A tyrosine on one strand of the target, a DUF7448 domain-containing protein, sits in a hydrophobic patch bordered by charged side chains. An 84-residue helical minibinder is modelled against that surface. All structures and effects here come from computation, not from experiment.

Target: MANIDVLVGKTLTKIGGDREYELYFYTDDGECYRMYHDQCCCETVSIEDICGDLDDMIGAPIQLAEEVSESGDDGEWGGTFTWTFYKFATAKGYVTIRWYGSSNGHYSESVEFERWEAAE

Starting binder: RIRRLIRRIRRRAPGMPKSERKFLEVHVRLLEELLGAGSSAEKRKAIKSIKIVLADFRRFSEEERRRMADLIEEIREVVREAEQ

Folding the sequences together gives this model.
């Protein structure tokens, strides 16, 4: 696993993925990083919102990359949620990615970020 | 009050440097989420999102902060009011 702040100072050439369940961050030094949820069973974890223009993170050094998460009860019936928020900035713009995960309280709702060995 | 703040930001942002404009536009998007929140959970999420983005105001230069200060303070006031 990598900390999201490894992207600070890097310049992205491409952002891939479906923008719902995974994103791939391709750097100009040839690295790839994957943001995703490692499915355990019966939880639901996905990207709920992308605010700003992701293309603003491409072609300029990343100045800000931070993760903030928060968990809580999903109501009076014992379910849980985890909310994971990523903030990115370059000279071109500012973008947030908000993940939302929920379960019956027994499964991971976390978002993973790791260096990825792209086969293509 | 939220709608008036959104309108004010939208009038000011196009004339600002790109980094400031883009930062304020994210706030507009989140304020719209707050305005449209239909449940306590949606409202709490919008409020938290705004607070998380507001924390990045500190990263701007002193000059940049001065240009945005009145709008940022009004956003803070709207958030405080919504929390009650």
């Amino acid at each position: 696993m990598a900390n999201i702040d490894v992207l600070v100072g890097k310049t992205l050439t491409k952002i891939g993925g479906d923008r719902e369940y995974e994103l791939y961050f391709y750097t100009d030094d040839g690295e790839c990083y994957r943001m995703y949820h490692d499915q355990c069973c019966c939880e639901t974890v996905s990207i709920e919102d992308i605010c700003g223009d992701l293309d603003d993170m491409i072609g300029a050094p990343i100045q800000l990359a931070e993760e903030v998460s928060e968990s809580g009860d999903d109501g009076e019936w014992g379910g849980t949620f985890t909310w994971t928020f990523y903030k990115f900035a370059t000279a071109k713009g500012y973008v947030t990615i908000r993940w939302y995960g929920s379960s019956n309280g027994h499964y991971s709702e976390s978002v993973e970020f790791e260096r990825w060995e792209a086969a293509e | 009050r939220i709608r008036r703040l959104i309108r004010r930001i939208r009038r000011r942002a196009p004339g600002m440097p790109k980094s400031e404009r883009k930062f304020l536009e994210v706030h507009v998007r989140l304020l719209e989420e707050l305005l449209g929140a239909g449940s306590s959970a949606e409202k709490r999420k919008a409020i938290k999102s705004i607070k998380i983005v507001l924390a990045d105001f500190r990263r701007f230069s002193e000059e940049e902060r001065r240009r945005m200060a009145d709008l940022i303070e009004e956003i803070r006031e709207v958030v405080r009011e919504a929390e009650q």

That tyrosine is the target's Y94, and the binder's helices 2 and 3 meet over it. Every change is made in the binder, on the current lead, which is initially the starting design.

## Trial 1

Changing S to M at position 19, E to L at 20 and E to R at 63 is predicted to hurt binding badly. No reliable complex emerges. S19 on helix 2 only grazes the target's A91, and the other two have no steady contact, so the contacts don't explain this.

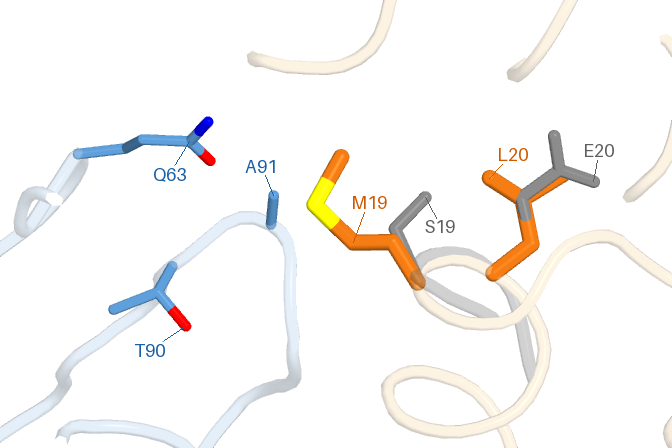
S to M at 19 and E to L at 20 overlaid on the earlier pose near target Q63, T90 and A91, with old side chains gray, new ones orange and target residues blue. In every panel, a dashed line is a polar contact in that particular model; the discussion ignores those that don't recur across predictions.

## Trial 2

The model says F to V at position 23, I to A at 52 and V to M at 53 greatly weaken the interface, leaving the pose uncertain. Originally, F23 and V53 touch the target's Y94, while I52 nestles among its V68, W83, F85 and K87. Shrinking two of these side chains and lengthening the third probably spoils the hydrophobic fit.

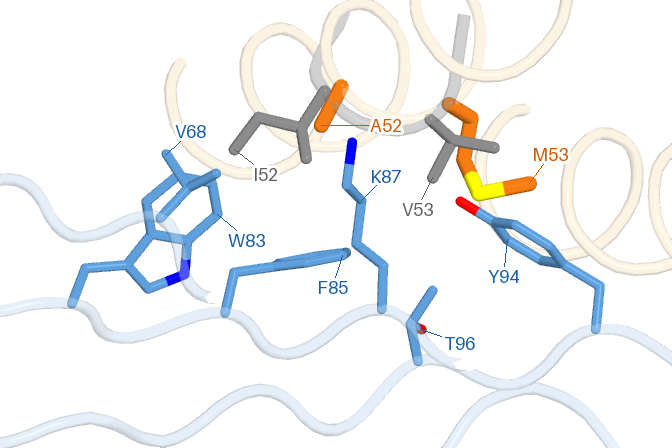
I to A at 52 and V to M at 53 overlaid on the earlier pose near target W83, F85 and Y94.

## Trial 3

The likely effect of K to V at position 48 and V to E at 53 is much weaker predicted binding, with no dependable placement. On helix 3, valine cannot keep K48's salt bridge to the target's E70, and glutamate brings charge to where V53 meets the target's F85 and Y94. Either could be costly.

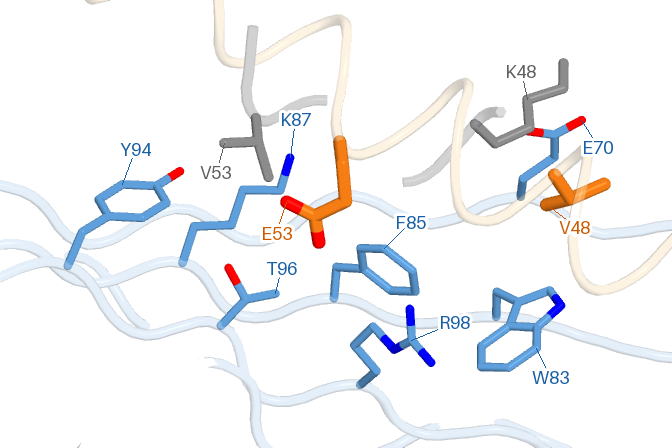
V to E at 53 and K to V at 48 near target E70, F85 and Y94.

## Trial 4

Changing S to M at position 19 and L to R at 35 is expected to hurt binding severely. The model cannot place the binder confidently. L35 on helix 2 has no steady target contact and S19 hardly any, so the cause is unclear.

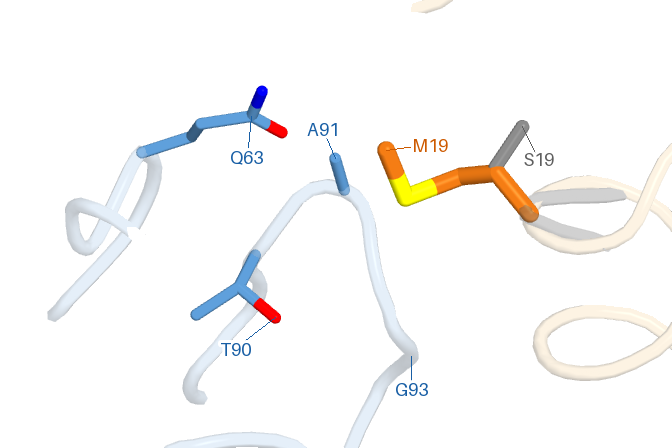
S to M at 19 overlaid on the earlier pose near target T90, A91 and G93.

## Trial 5

The model says K to Y at position 45, I to L at 52 and R to Y at 59 sharply weaken the interface. No trustworthy pose remains. Tyrosine cannot reproduce K45's salt bridge to the target's E48, leucine branches differently from the central I52, and R59's contact with the target's L64 is altered too. Their effects cannot be separated.

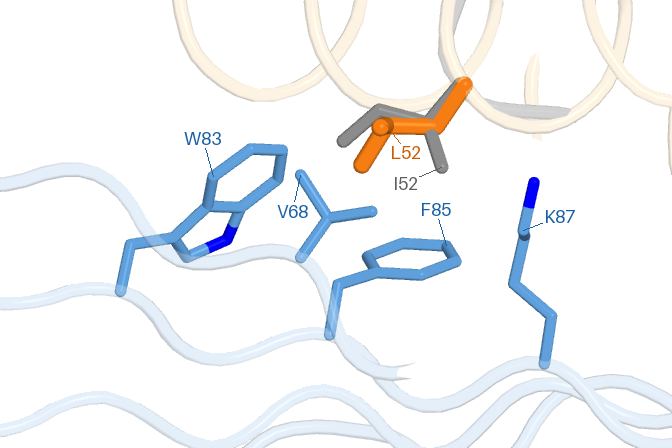
I to L at 52 overlaid on the earlier pose near target V68, W83, F85 and K87.

## Trial 6

With K to Q at position 48 and R to F at 59, predicted binding gets far weaker and the docking uncertain. In the lead, K48 pairs with the target's E70 and R59 rests against its L64. Removing two positive charges near an acidic surface may matter in this background.

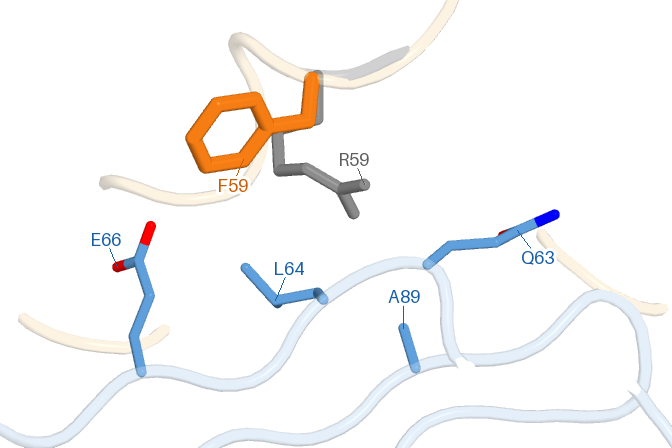
R to F at 59 overlaid on the earlier pose near target Q63, L64 and E66.

## Trial 7

Changing K to Y at position 22 and D to W at 56 is predicted to hurt binding heavily, and no convincing complex forms. K22 normally salt-bridges the target's D56. The binder's own D56 pairs with the target's K87 and hydrogen-bonds to its Y94. Bulky, neutral rings cannot supply either charge pair.

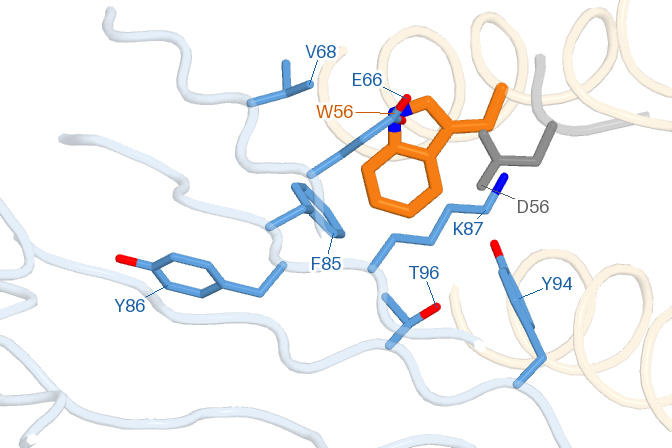
D to W at 56 near target E66, K87 and Y94.

## Trial 8

The model says K to R at position 18 and M to R at 68 strengthen the interface. K18 on helix 2 simply leans on the target's K92. R18 keeps that contact, hydrogen-bonds to the K92 backbone and salt-bridges the target's D56, plausibly because arginine's broad tip can serve several partners. Elsewhere, binder L30 reaches target C51 and binder R59 hydrogen-bonds to target Q63.

Position 68 on helix 4 has no steady contact before or after, so R18 is the likelier contributor, though it is not tested alone. Both changes carry into the new lead.

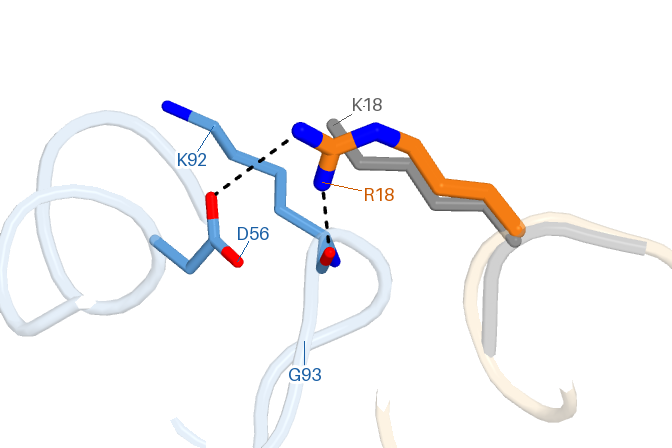
K to R at 18 near target D56, K92 and G93.

## Trial 9

The likely effect of R to L at position 18, F to Y at 23 and E to Y at 33 is far weaker modelled binding, without a settled pose. The side chains that pair with the target's D56 and R98 from positions 18 and 33 are gone, and position 23 adds a hydroxyl near its Y94. Any of these could contribute.

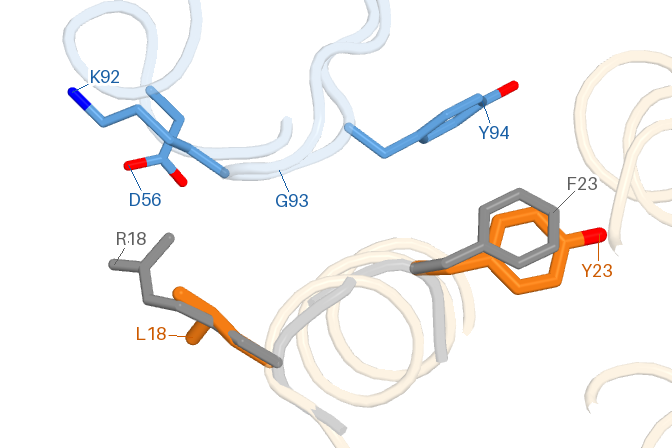
R to L at 18 and F to Y at 23 near target D56, K92 and Y94.

## Trial 10

Changing E to K at position 33 and R to G at 59 is expected to hurt binding greatly. The placement becomes unreliable. E33 sits near the target's like-charged D49 but pairs with its R98, which lysine would repel. Glycine gives up R59's hydrogen bond to the target's Q63 and may loosen helix 3.

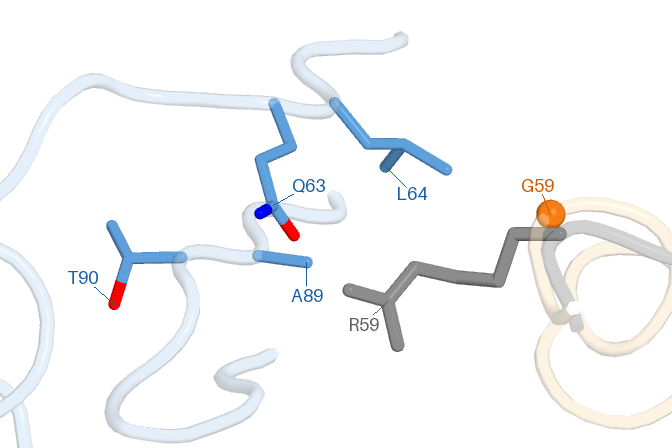
R to G at 59 overlaid on the earlier pose near target Q63 and L64.

## Trial 11

The model says S to M at position 19, R to H at 29 and S to N at 49 strengthen the interface. Where serine only brushed the target's A91, M19 lies against its G93 and Y94. H29 trades a salt bridge to target D49 for a hydrogen bond and stays against target C51. N49 keeps serine's hydrogen bond to target R98 and also touches target F85, as binder V53 now does. Binder L30 leaves target C51, and binder K45 loses its close packing with target E48.

Better coverage of the aromatic patch may explain the gain. M19 also appears in trials 1 and 4, so context evidently matters. All three changes join the lead.

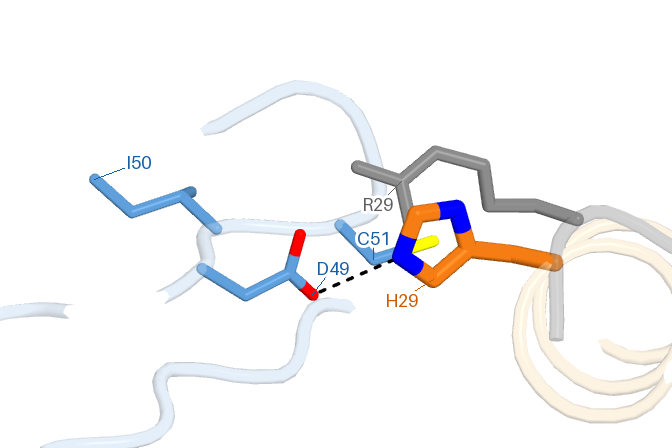
R to H at 29 near target D49, I50 and C51.

## Trial 12

With N to M at position 49, V to T at 53 and R to H at 59, predicted binding gets much weaker. M49 touches the target's F85 and R98 but loses the hydrogen bond to R98. The more polar T53 leaves target F85 and only skims Y94. H59 hydrogen-bonds to target E66 instead of Q63. Binder M19 and I52 also lose target Y94 and W83, respectively, suggesting a looser core.

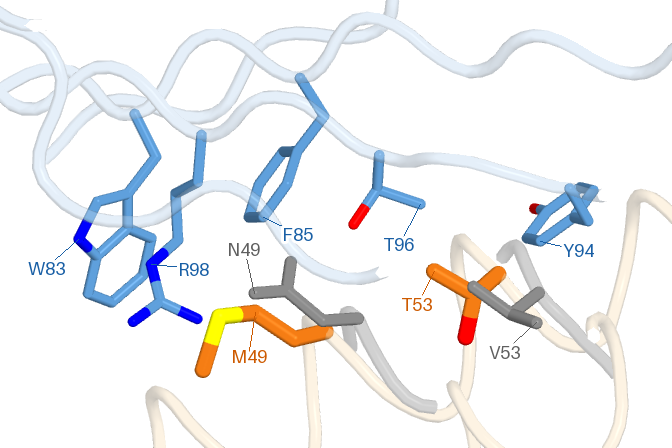
N to M at 49 and V to T at 53 near target F85, Y94 and R98.

## Trial 13

Changing V to E at position 26 and N to D at 49 is predicted to hurt binding badly, with no credible pose. V26 sits against the target's C51 and Y94, and N49 against its F85. Burying carboxylates there is probably expensive, even with the target's R98 nearby.

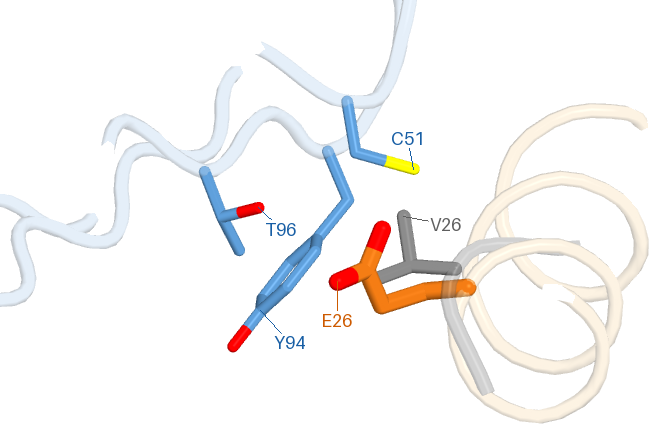
V to E at 26 overlaid on the earlier pose near target C51, Y94 and T96.

## Trial 14

The model says N to S at position 49 and I to D at 52 drastically weaken the interface, and it finds no firm placement. Earlier leads tolerate serine at 49, so suspicion falls on aspartate, which puts a charge among the target's V68, W83 and F85.

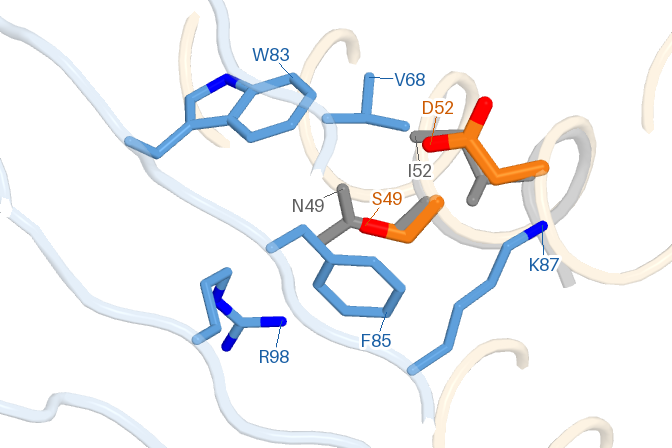
I to D at 52 and N to S at 49 overlaid on the earlier pose near target V68, W83 and F85.

## Trial 15

The likely effect of F to P at position 23, H to R at 29 and N to S at 49 is much weaker computed binding and an unresolved pose. The last two restore starting residues, making proline the main suspect. It removes the ring touching the target's Y94 and could kink helix 2.

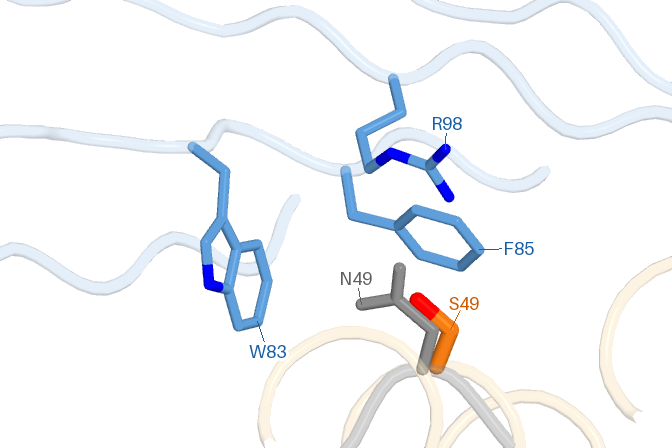
N to S at 49 overlaid on the earlier pose near target W83, F85 and R98.

## Trial 16

Changing K to Q at position 48 and R to F at 59 is predicted to help binding. Q48 stays against the target's W83 but gives up the salt bridge to its E70. F59 stays on target L64, a suitably hydrophobic partner, without the hydrogen bond to Q63. Meanwhile, binder R44 pairs with target E70, binder R58 pairs with target E66, and binder D56 gains contact with target L64.

The same pair fares far worse in trial 6. Perhaps the intervening changes hold the binder where neighboring arginines can take over the charge pairing. Both changes enter the lead.

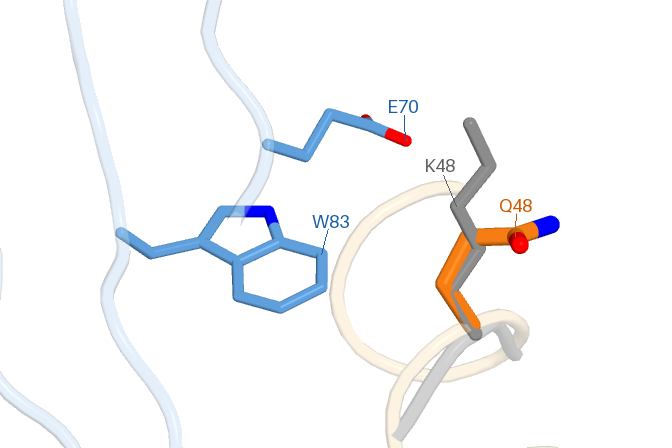
K to Q at 48 near target E70 and W83.

## Trial 17

The model says M to G at position 19 and E to K at 33 greatly weaken the interface, leaving the docking in doubt. Glycine removes the side chain covering the target's G93 and Y94, and lysine again replaces the partner of its R98. Neither is tested alone.

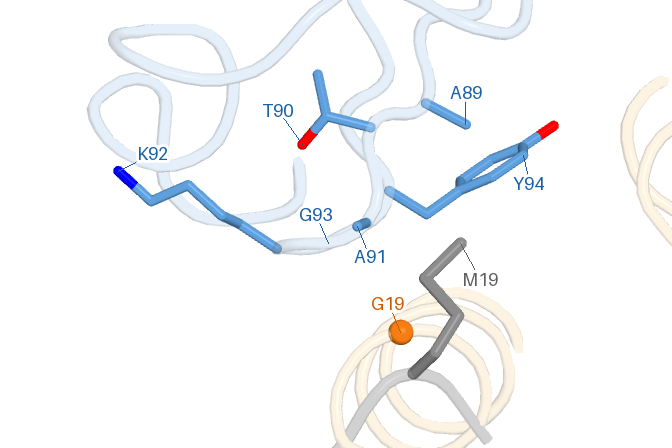
M to G at 19 near target K92, G93 and Y94.

## Trial 18

With K to Y at position 45 and N to L at 49, predicted binding gets far weaker. Y45 still touches the target's W83 and R98, but the salt bridge to its E48 becomes a hydrogen bond. L49 touches target W83, F85 and R98 but cannot hydrogen-bond to R98. Binder R44 also loses target E70. Extra hydrophobic contact apparently fails to repay these polar losses.

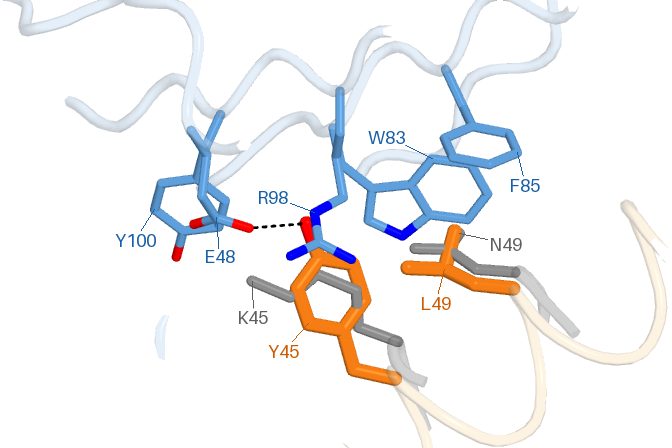
K to Y at 45 and N to L at 49 near target E48, W83 and R98.

## Trial 19

Changing M to K at position 19, H to K at 29 and G to K at 36 is expected to hurt binding severely. No reliable complex results. Lysine puts a charge where M19 covers the target's Y94, and may fit its D49 and C51 less well than H29 does. G36 has no steady target contact, so its share is unexplained.

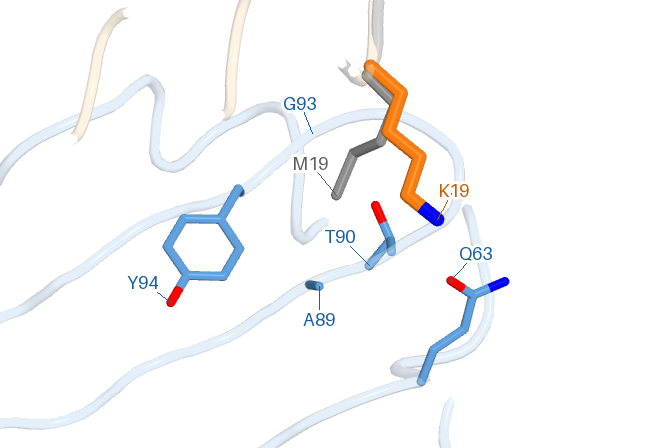
M to K at 19 overlaid on the earlier pose near target G93 and Y94.

## What the predictions favor

The best design is the lead from trial 16. It carries R18, M19, H29, Q48, N49, F59 and R68, and is predicted to bind far better than the start, with a confidently modelled interface.

Final binder: RIRRLIRRIRRRAPGMPRMERKFLEVHVHLLEELLGAGSSAEKRKAIQNIKIVLADFRFFSEEERRRRADLIEEIREVVREAEQ

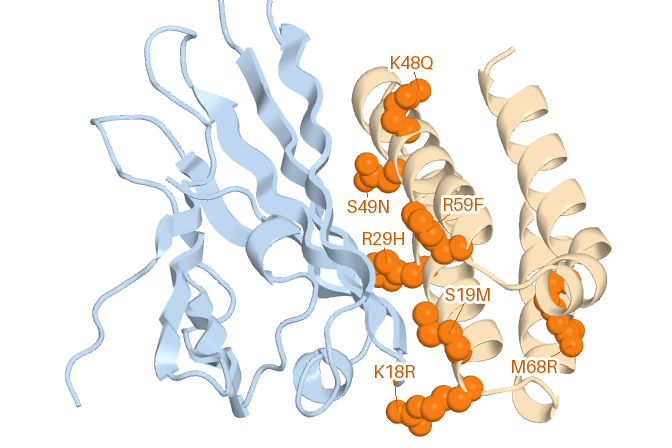
The final complex, with the target pale blue, the binder pale orange and side chains that differ from the start as orange spheres.

The predictions favor a hydrophobic center: binder M19, F23, V26 and V53 around the target's Y94, I52 among its V68, W83 and F85, and F59 on its L64.

Around that center, they favor matched polar partners. Binder R18 and K22 face target D56, while binder R44, K45 and R58 face target E70, E48 and E66. Binder E33 and D56 answer target R98 and K87. Hydrogen bonding suits binder position 29, toward target D49, and position 49, toward target R98.

Since changes come in groups, the warnings are inferences. Avoid charge at binder positions 26, 52 and 53, a reshaped side chain at 52, proline in helix 2, charge reversal at 33, and purely hydrophobic residues at 49. Reassess changes at 19, 48 and 59 whenever the background shifts, because the same substitutions appear in both better and far worse designs.